A helical minibinder against a helix-turn-helix regulator from Thalassomonas

The starting design is a minibinder of 73 residues that lays its first two helices against a largely helical surface of the target. That target is a helix-turn-helix transcriptional regulator from Thalassomonas, and the sequence used may be one domain of the protein.

Target sequence: MSSAEQLLQFNESIRAEPLLPFTITPVKPVETLTAKELFFIHQLDKITAEHHHDLLFNSSVAAKLLATSQRQLHRKLTQLFQKNFTQYLGQYRLARALPLLKTGLQIVLICDMVGFSSPSYFAKCFKKTYGITPKQFQQGKR

Starting binder sequence: SERRAKAALEFLIKLLEAGRFALAKELIEYWEDIVDDKKEEVEENGEGEEELEEYKDVLRIMKRLYRFYKKNA

Folding the sequences together gives this model.
């Protein structure tokens, strides 16, 4: 087997695994995404990781950080995730709450830390997304 | 500093480390288009030359990294 064939087999095995961890999963299979689409997802994930705790983080701020317009940001979010920015950010905040819930911290504190202003809304969104309440998840339910 | 240029280089390195050379090449080609668009913008407006030079520098680094990783893959 030639070195080129060995590299092709290695590259194919890597291709079968997730290329990059995504906090929010795009609607297209990852292997069908273009480099341009993957770069946008990477940039969006990076700024959201940095700012999701901030209650003032919104689509206007996100668009500026991405050097794009709110209209273009909305289009890309719709095309890649079938979400608007509020939905994307809310799902991101819920995903970040999961490891914090495992620590046993108080639900009110976790809500504030991930950027939800209302613990009741947090619990409602969490249950809608994961099928159980944050308290149930914290107690070891699935 | 320019967040986009830094993000592009970081993402290229991730692709190269994952062995995704076809995607890395696509990203370099996309960045070439961005550089060309920025060059035209600077020529029309007379502003943004510092950002253009940064983008050009990133492109040169991307191409060198691509060759290095591919040669040593």
């Amino acid at each position: 087997m030639s070195s080129a064939e060995q590299l092709l087999q290695f590259n194919e095995s890597i291709r079968a695994e997730p290329l990059l961890p995504f906090t929010i999963t795009p609607v297209k299979p990852v292997e069908t995404l273009t480099a341009k689409e993957l770069f946008f997802i990477h940039q969006l994930d990076k700024i959201t990781a940095e700012h999701h705790h901030d209650l003032l983080f919104n689509s206007s701020v996100a668009a500026k950080l991405l050097a794009t317009s709110q209209r273009q940001l909305h289009r890309k979010l719709t095309q890649l995730f079938q979400k608007n920015f509020t939905q994307y950010l809310g799902q991101y905040r819920l995903a970040r709450a999961l490891p914090l819930l495992k620590t046993g911290l108080q639900i009110v504190l976790i809500c504030d830390m991930v950027g939800f202003s209302s613990p009741s809304y947090f619990a409602k969104c969490f249950k809608k997304t994961y099928g159980i309440t944050p308290k149930q998840f914290q107690q070891g339910k699935r | 500093s320019e967040r986009r240029a830094k993000a592009a280089l970081e993402f290229l390195i991730k692709l190269l480390e994952a062995g995704r050379f076809a995607l890395a090449k696509e990203l370099i080609e996309y960045w070439e288009d961005i550089v060309d668009d920025k060059k035209e913008e600077v020529e029309e407006n007379g502003e943004g030359e510092e950002e253009l030079e940064e983008y050009k520098d990133v492109l040169r680094i991307m191409k060198r990294l691509y060759r290095f990783y591919k040669k040593n893959a």

On the binder's first helix, R4, A7, A8 and F11 gather around the target's F39. F11 also reaches the target's L38 and H42, and K14 lies against the same histidine. Binder R3 and E10 form salt bridges with the target's E50 and K46, respectively, while R20, in the loop between the helices, rests on the target's L19. On the second helix, L23 meets the target's L38, E26 forms a hydrogen bond with the backbone of the target's A35, and L27 and Y30 both touch the target's F39, with Y30 also contacting its K36.

All structures and binding effects described here come from computation rather than experiment. Every mutation is in the binder, and each variant is compared with its parent, the best design at that point.

1. L27→F replaces a second-helix leucine that rests on the target's F39. Computed binding goes up, and the variant becomes the parent. The new ring keeps that contact and extends to the target's A35. Binder E26 now also lies against A35, although Y30 no longer touches F39. A larger, flat side chain probably covers this nonpolar patch more fully than leucine does.

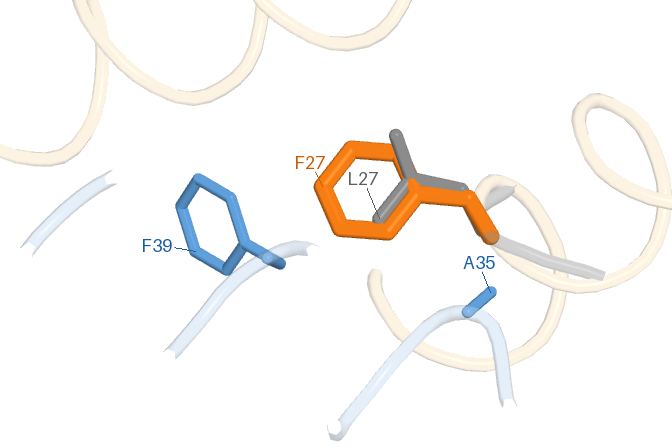
L27→F beside the target's A35 and F39, with the old binder laid onto the new pose, the old side chain in gray, the new one in orange and target residues in blue. The close-ups each come from a single predicted structure, whose polar contacts are dashed; the text follows the consensus of the predictions, so the two can differ.

2. A7→W, F11→V, K14→N and F27→Y are made together. In the parent, A7 touches the target's F39, F11 spans its L38, F39 and H42, K14 meets its H42, and F27 covers its A35 and F39. Computed binding goes down sharply, and the binder cannot be placed reliably. Tryptophan may crowd the site, valine may leave a hollow, and tyrosine brings a hydroxyl to a nonpolar patch, but this variant cannot separate the effects.

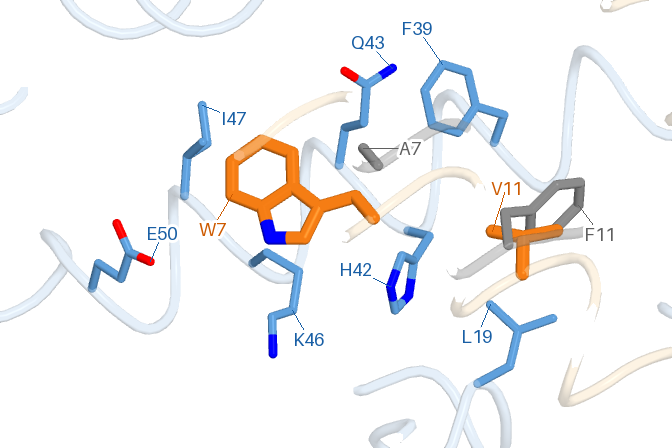
A7→W and F11→V, shown with the target's L19, F39, H42, Q43, K46, I47 and E50.

3. L23→M changes a second-helix residue lying against the target's A35 and L38. Computed binding goes down. Methionine touches the same residues, so the contacts do not explain the loss. Its unbranched chain may fit this spot less closely.

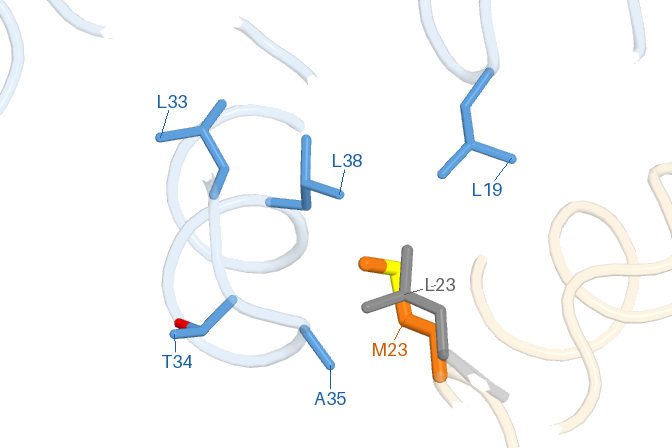
L23→M among the target's L19, L33, T34, A35 and L38.

4. Y30→N alters the second-helix tyrosine that leans on the target's K36. Here computed binding goes down. Asparagine still reaches the lysine, but binder A8 loses its contact with the target's F39. The shorter side chain may support the neighboring helix less well at this end of the interface.

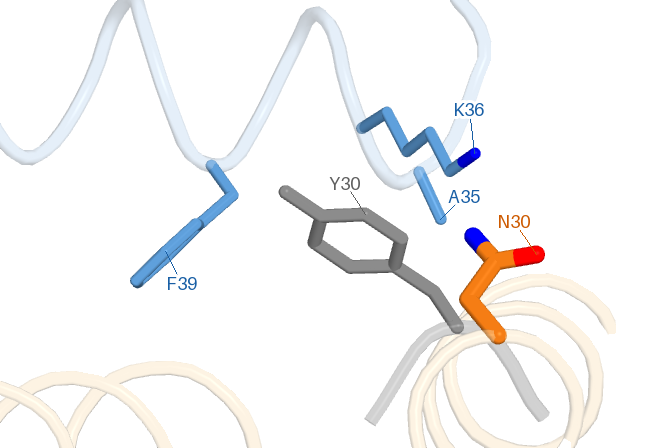
Y30→N near the target's A35, K36 and F39.

5. R4→M exchanges an arginine near the start of the first helix, where it lies against the target's F39. Computed binding goes up, and this variant takes over as the parent, carrying F27 with it. Methionine retains F39 and adds the target's L66, while binder K14 loosens its contact with the target's H42. An uncharged, flexible chain plausibly suits the space between phenylalanine and leucine better than one ending in a charged group.

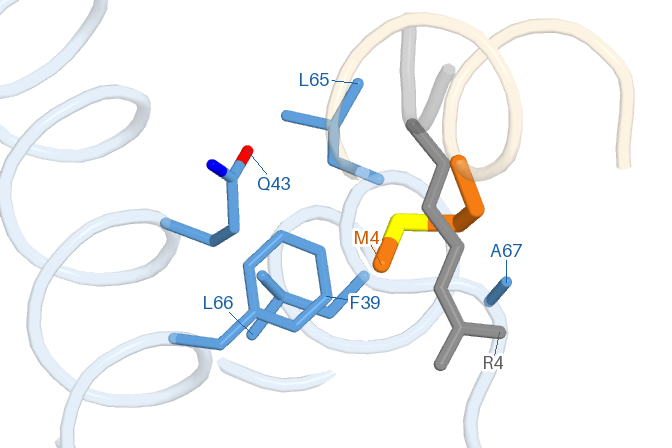
R4→M with the target's F39, Q43, L65, L66 and A67.

6. E26→R reverses the charge of a second-helix residue that sits against the target's T34 and A35 and forms a hydrogen bond with the A35 backbone. The result is that computed binding goes down steeply. Arginine only grazes A35, the binder moves on the target, and binder A8 parts from the target's F39. A35 lies at the beginning of a helix, where exposed backbone NH groups tend to favor a negative hydrogen-bond acceptor. Glutamate probably fills that role, which arginine's side chain cannot.

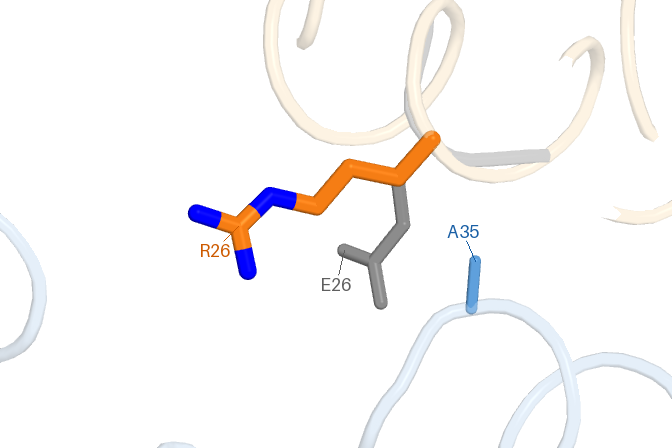
E26→R beside the target's A35, with the old binder laid onto the new pose.

7. This variant combines A7→E, R20→M, E26→Q and F27→L. Beforehand, A7 contacts the target's F39, R20 brushes its L19, E26 holds to its T34 and A35, and F27 covers its A35 and F39. Computed binding goes down by a wide margin, leaving no dependable model of the complex. The set puts a charge beside F39, neutralizes E26 and undoes the earlier gain at position 27. Any of these could contribute.

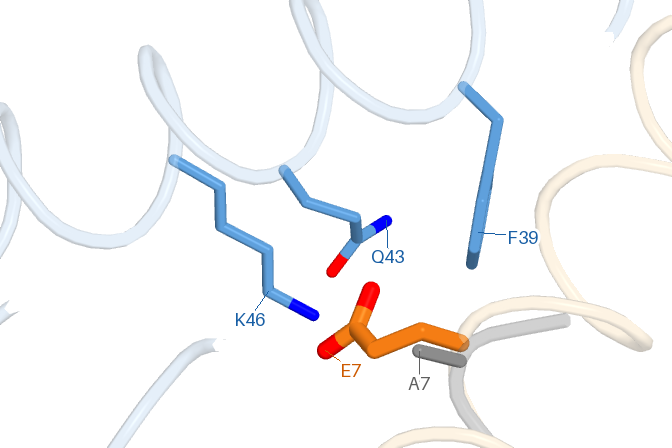
A7→E near the target's F39, Q43 and K46, with the variant laid onto the earlier design's pose.

8. Y30→P substitutes proline for the tyrosine next to the target's K36. Computed binding goes down heavily. Proline makes no lasting contact with the target, and the binder settles in a different position, losing both the salt bridge from R3 to the target's E50 and the contact from A8 to its F39. Proline lacks the backbone NH needed within a helix, so distortion of the second helix is a likely cause.

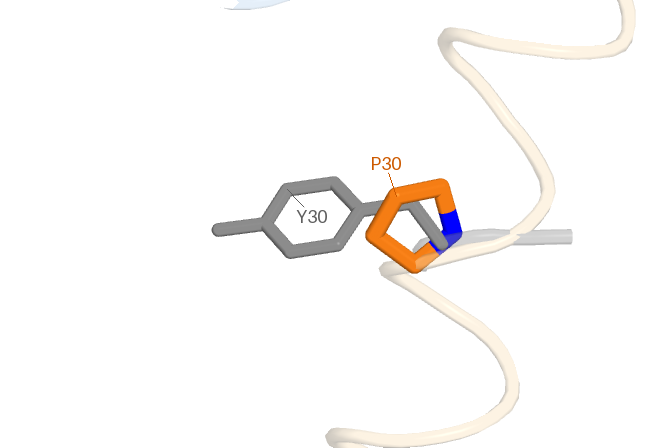
Y30→P, with the old binder laid onto the new pose and no target residue close enough to be drawn.

9. L23→K places a lysine where leucine meets the target's A35 and L38. Computed binding stays about level, and the parent is kept. Lysine preserves both contacts and adds a hydrogen bond to the backbone of the target's L33, and binder K14 returns to the target's H42. The new bond may offset a less snug nonpolar fit, a compensation that methionine did not provide.

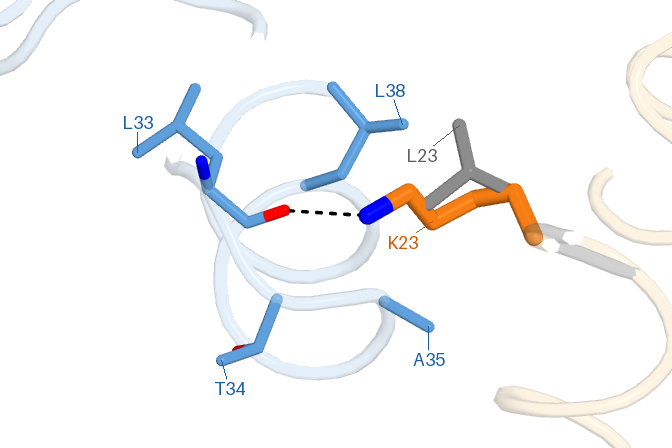
L23→K with the target's L33, T34, A35 and L38, the old binder laid onto the new pose.

10. A8→V enlarges a first-helix alanine that lies against the target's F39. With this change, computed binding goes down. Valine makes only glancing contact with the ring, binder M4 loses the target's F39 and L66, and binder R3 loses its salt bridge to the target's E50. The branched side chain probably pushes the start of the helix away from the surface.

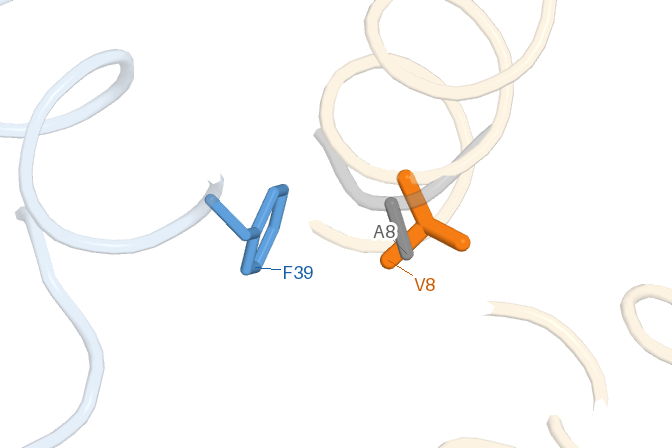
A8→V beside the target's F39, with the old binder laid onto the new pose.

11. Y30→F removes just the hydroxyl from the residue resting on the target's K36. Computed binding goes down. The ring still meets K36, but binder A8 loses the target's F39, as it did with asparagine and proline here. Since neither a bare ring nor a small polar group matches tyrosine, both features may matter, although the contacts show no specific role for the hydroxyl.

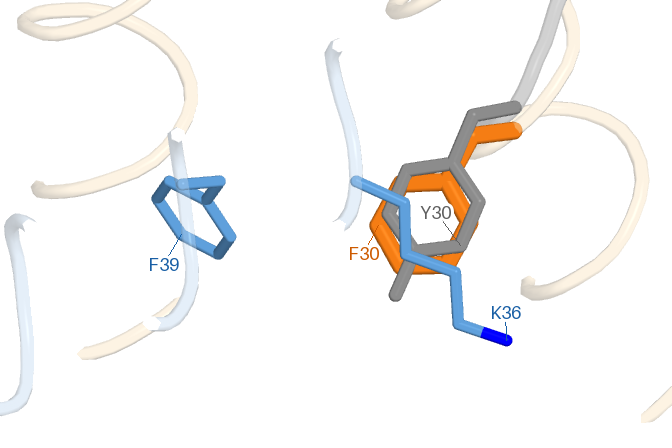
Y30→F next to the target's K36 and F39.

12. A8→I introduces isoleucine at the alanine facing the target's F39. Computed binding goes down a long way. Isoleucine does contact F39, and binder K14 regains the target's H42, but binder M4 again loses the target's F39 and L66. Together with the valine result, this suggests that branched bulk at position 8 displaces a more useful neighbor, with a greater cost for the larger residue.

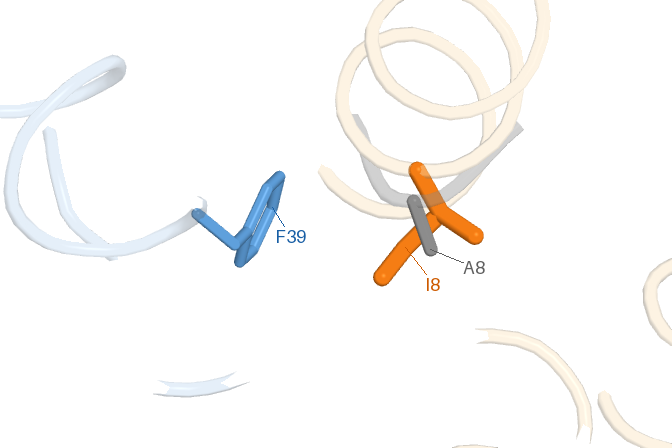
A8→I beside the target's F39, with the old binder laid onto the new pose.

13. M4→F, E10→A, L15→V and F27→H enter as a group. In the parent, M4 touches the target's F39 and L66, E10 pairs with its K46, L15 rests on its L19, and F27 lies over its A35 and F39. Computed binding goes down greatly, and the binder's placement becomes uncertain. Removing a salt bridge and making position 27 more polar are both plausible causes, but no single mutation can be held responsible.

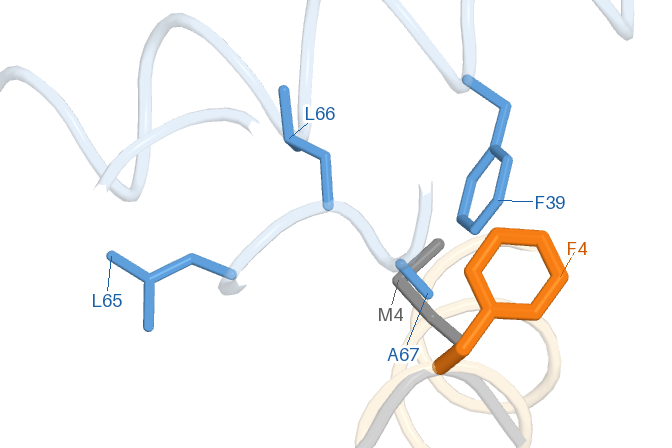
M4→F with the target's F39, L65, L66 and A67, the variant laid onto the earlier design's pose.

14. E10→R swaps the first-helix glutamate that forms a salt bridge with the target's K46. Computed binding goes down sharply. The arginine sits close to that lysine, so an attractive pair gives way to neighboring positive charges. Loss of the bridge and the added repulsion probably both contribute.

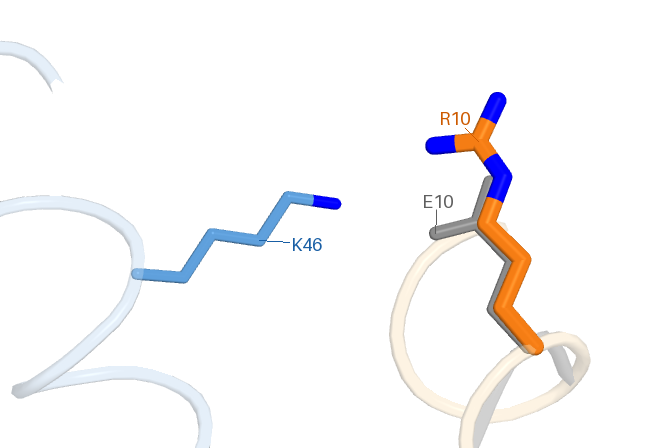
E10→R beside the target's K46, with the old binder laid onto the new pose.

15. M4→Y, K14→I, A18→R and R20→K are applied at once. M4 contacts the target's F39 and L66, whereas the others make only light contact: K14 with the target's L19 and H42, and A18 and R20 with its L19. Overall, computed binding goes down. Y4 keeps the target's F39 but trades L66 for A67, and I14 skims the target's L20 and H42. R18 and K20 both lie against the target's L19, with R18 also bonding to its backbone. Losing L66 may outweigh the added loop contacts, though the mutations are not tested separately.

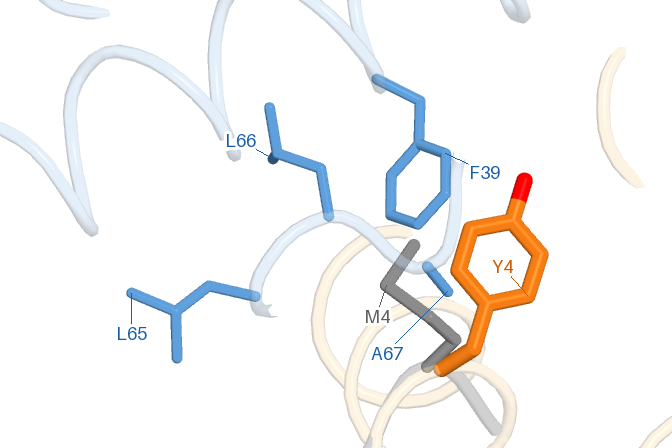
M4→Y with the target's F39, L65, L66 and A67.

16. F11→Q replaces the first-helix ring that lies across the target's L38 and F39. Computed binding goes down drastically, and no trustworthy bound arrangement emerges. As this is the only mutation, the loss traces to position 11. A smaller, polar amide presumably cannot replace the nonpolar surface that phenylalanine buries in the middle of the site.

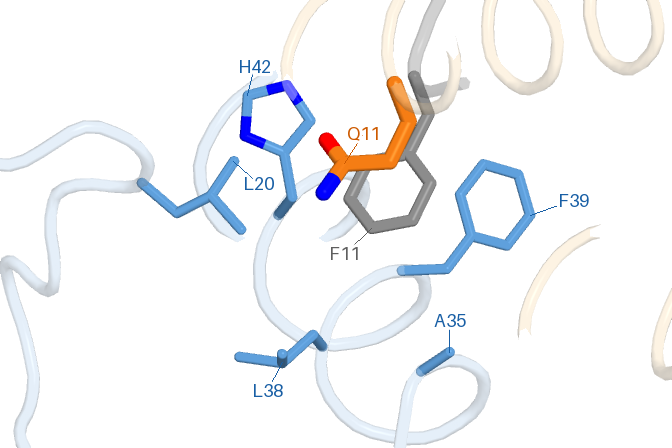
F11→Q with the target's L20, A35, L38, F39 and H42, the variant laid onto the earlier design's pose.

17. E10→R, F11→Y, E26→G and Y30→Q span both helices. Originally, E10 pairs with the target's K46, F11 covers its L38 and F39, E26 engages its T34 and A35, and Y30 meets its K36. Computed binding goes down severely, with the binder's position left unresolved. E10→R causes a large loss by itself, and glycine has no side chain to bond with the A35 backbone. Little can therefore be inferred about tyrosine at position 11 or glutamine at position 30.

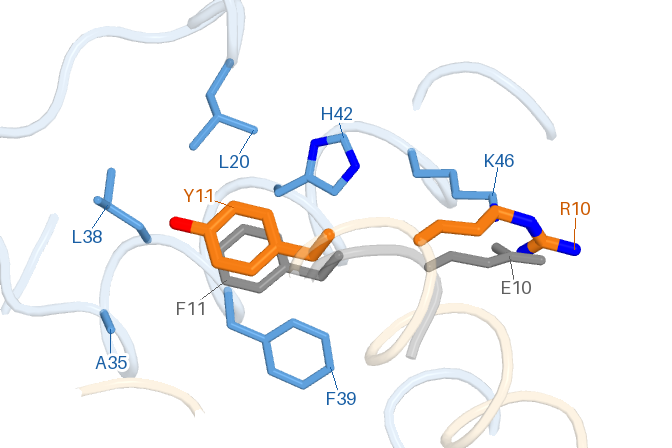
E10→R and F11→Y with the target's L20, A35, L38, F39, H42 and K46, the variant laid onto the earlier design's pose.

18. F27→Y adds a hydroxyl to the ring that covers the target's A35 and F39. Computed binding goes down sharply, and the complex cannot be modelled with any certainty. The hydroxyl probably lacks either room or a polar partner in a spot that accepts leucine and prefers phenylalanine. This mutation alone might also have been enough to cause the loss in variant 2.

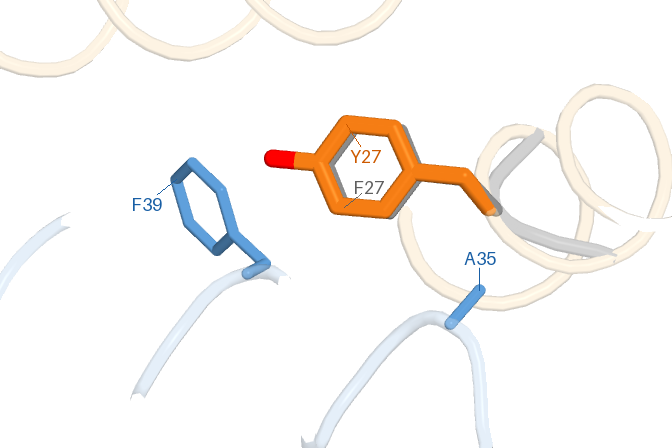
F27→Y beside the target's A35 and F39, with the variant laid onto the earlier design's pose.

19. K14→I and A18→R are joined by E32→K and E41→G. In the parent, K14 brushes the target's L19 and H42, A18 brushes its L19, and the second-helix residues E32 and E41 have no persistent target contact. Computed binding goes up, and the variant becomes the parent. I14 settles against the target's L20, while R18 lies along the target's L19 and forms hydrogen bonds with the backbone of P18 and L19. Binder K32 and G41 stay off the target, and binder A8 loses the target's F39. A firmer hold on the loop is the likeliest explanation, although no mutation is isolated. Variant 15 also carried I14 and R18, so their effect appears to depend on the accompanying changes.

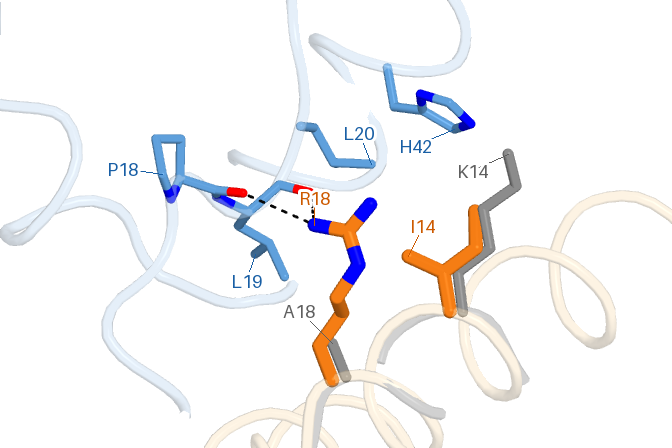
K14→I and A18→R with the target's P18, L19, L20 and H42, the old binder laid onto the new pose.

Variant 19 is the best design overall. It carries R4→M, K14→I, A18→R, L27→F, E32→K and E41→G. Its computed binding is far above that of the starting design, and its interface is predicted with confidence.

Final binder sequence: SERMAKAALEFLIILLERGRFALAKEFIEYWKDIVDDKKEGVEENGEGEEELEEYKDVLRIMKRLYRFYKKNA

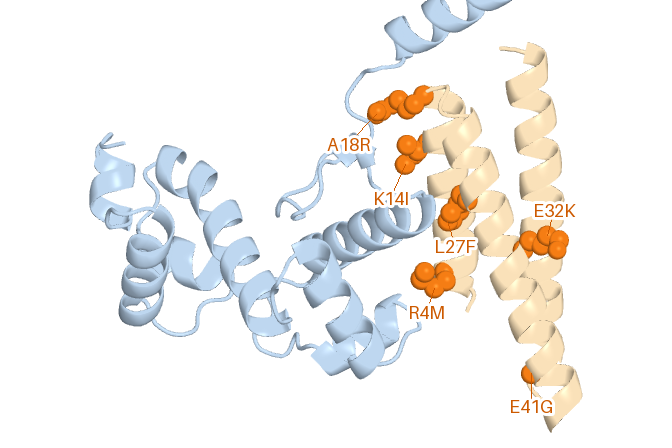
The whole final complex, with the target in pale blue, the binder in pale orange and the side chains that differ from the start as orange spheres.

The predictions favor a binder that encloses the target's F39 and the neighboring A35 and L38 with well-fitted nonpolar side chains. Phenylalanine at binder positions 11 and 27 forms the center, and methionine at position 4 extends the contact to the target's L66 and A67. Alanine is preferred at position 8 and is retained at position 7, which was changed only in combination. Leucine and lysine serve about equally at position 23, and tyrosine is the best residue tried at position 30, beside the target's K36.

Around this core, the predictions favor glutamate at binder position 10, opposite the target's K46, and at position 26, against the backbone of its A35. The target's loop from P18 to L20 appears to reward nonpolar contact from binder I14 and L15 and backbone hydrogen bonds from R18, though that evidence comes from combined mutations. The changes to avoid are arginine at position 10 or 26, glutamine at 11, tyrosine at 27, branched bulk at 8 and proline within the second helix, along with the smaller predicted penalties of methionine at 23 and asparagine or phenylalanine at 30.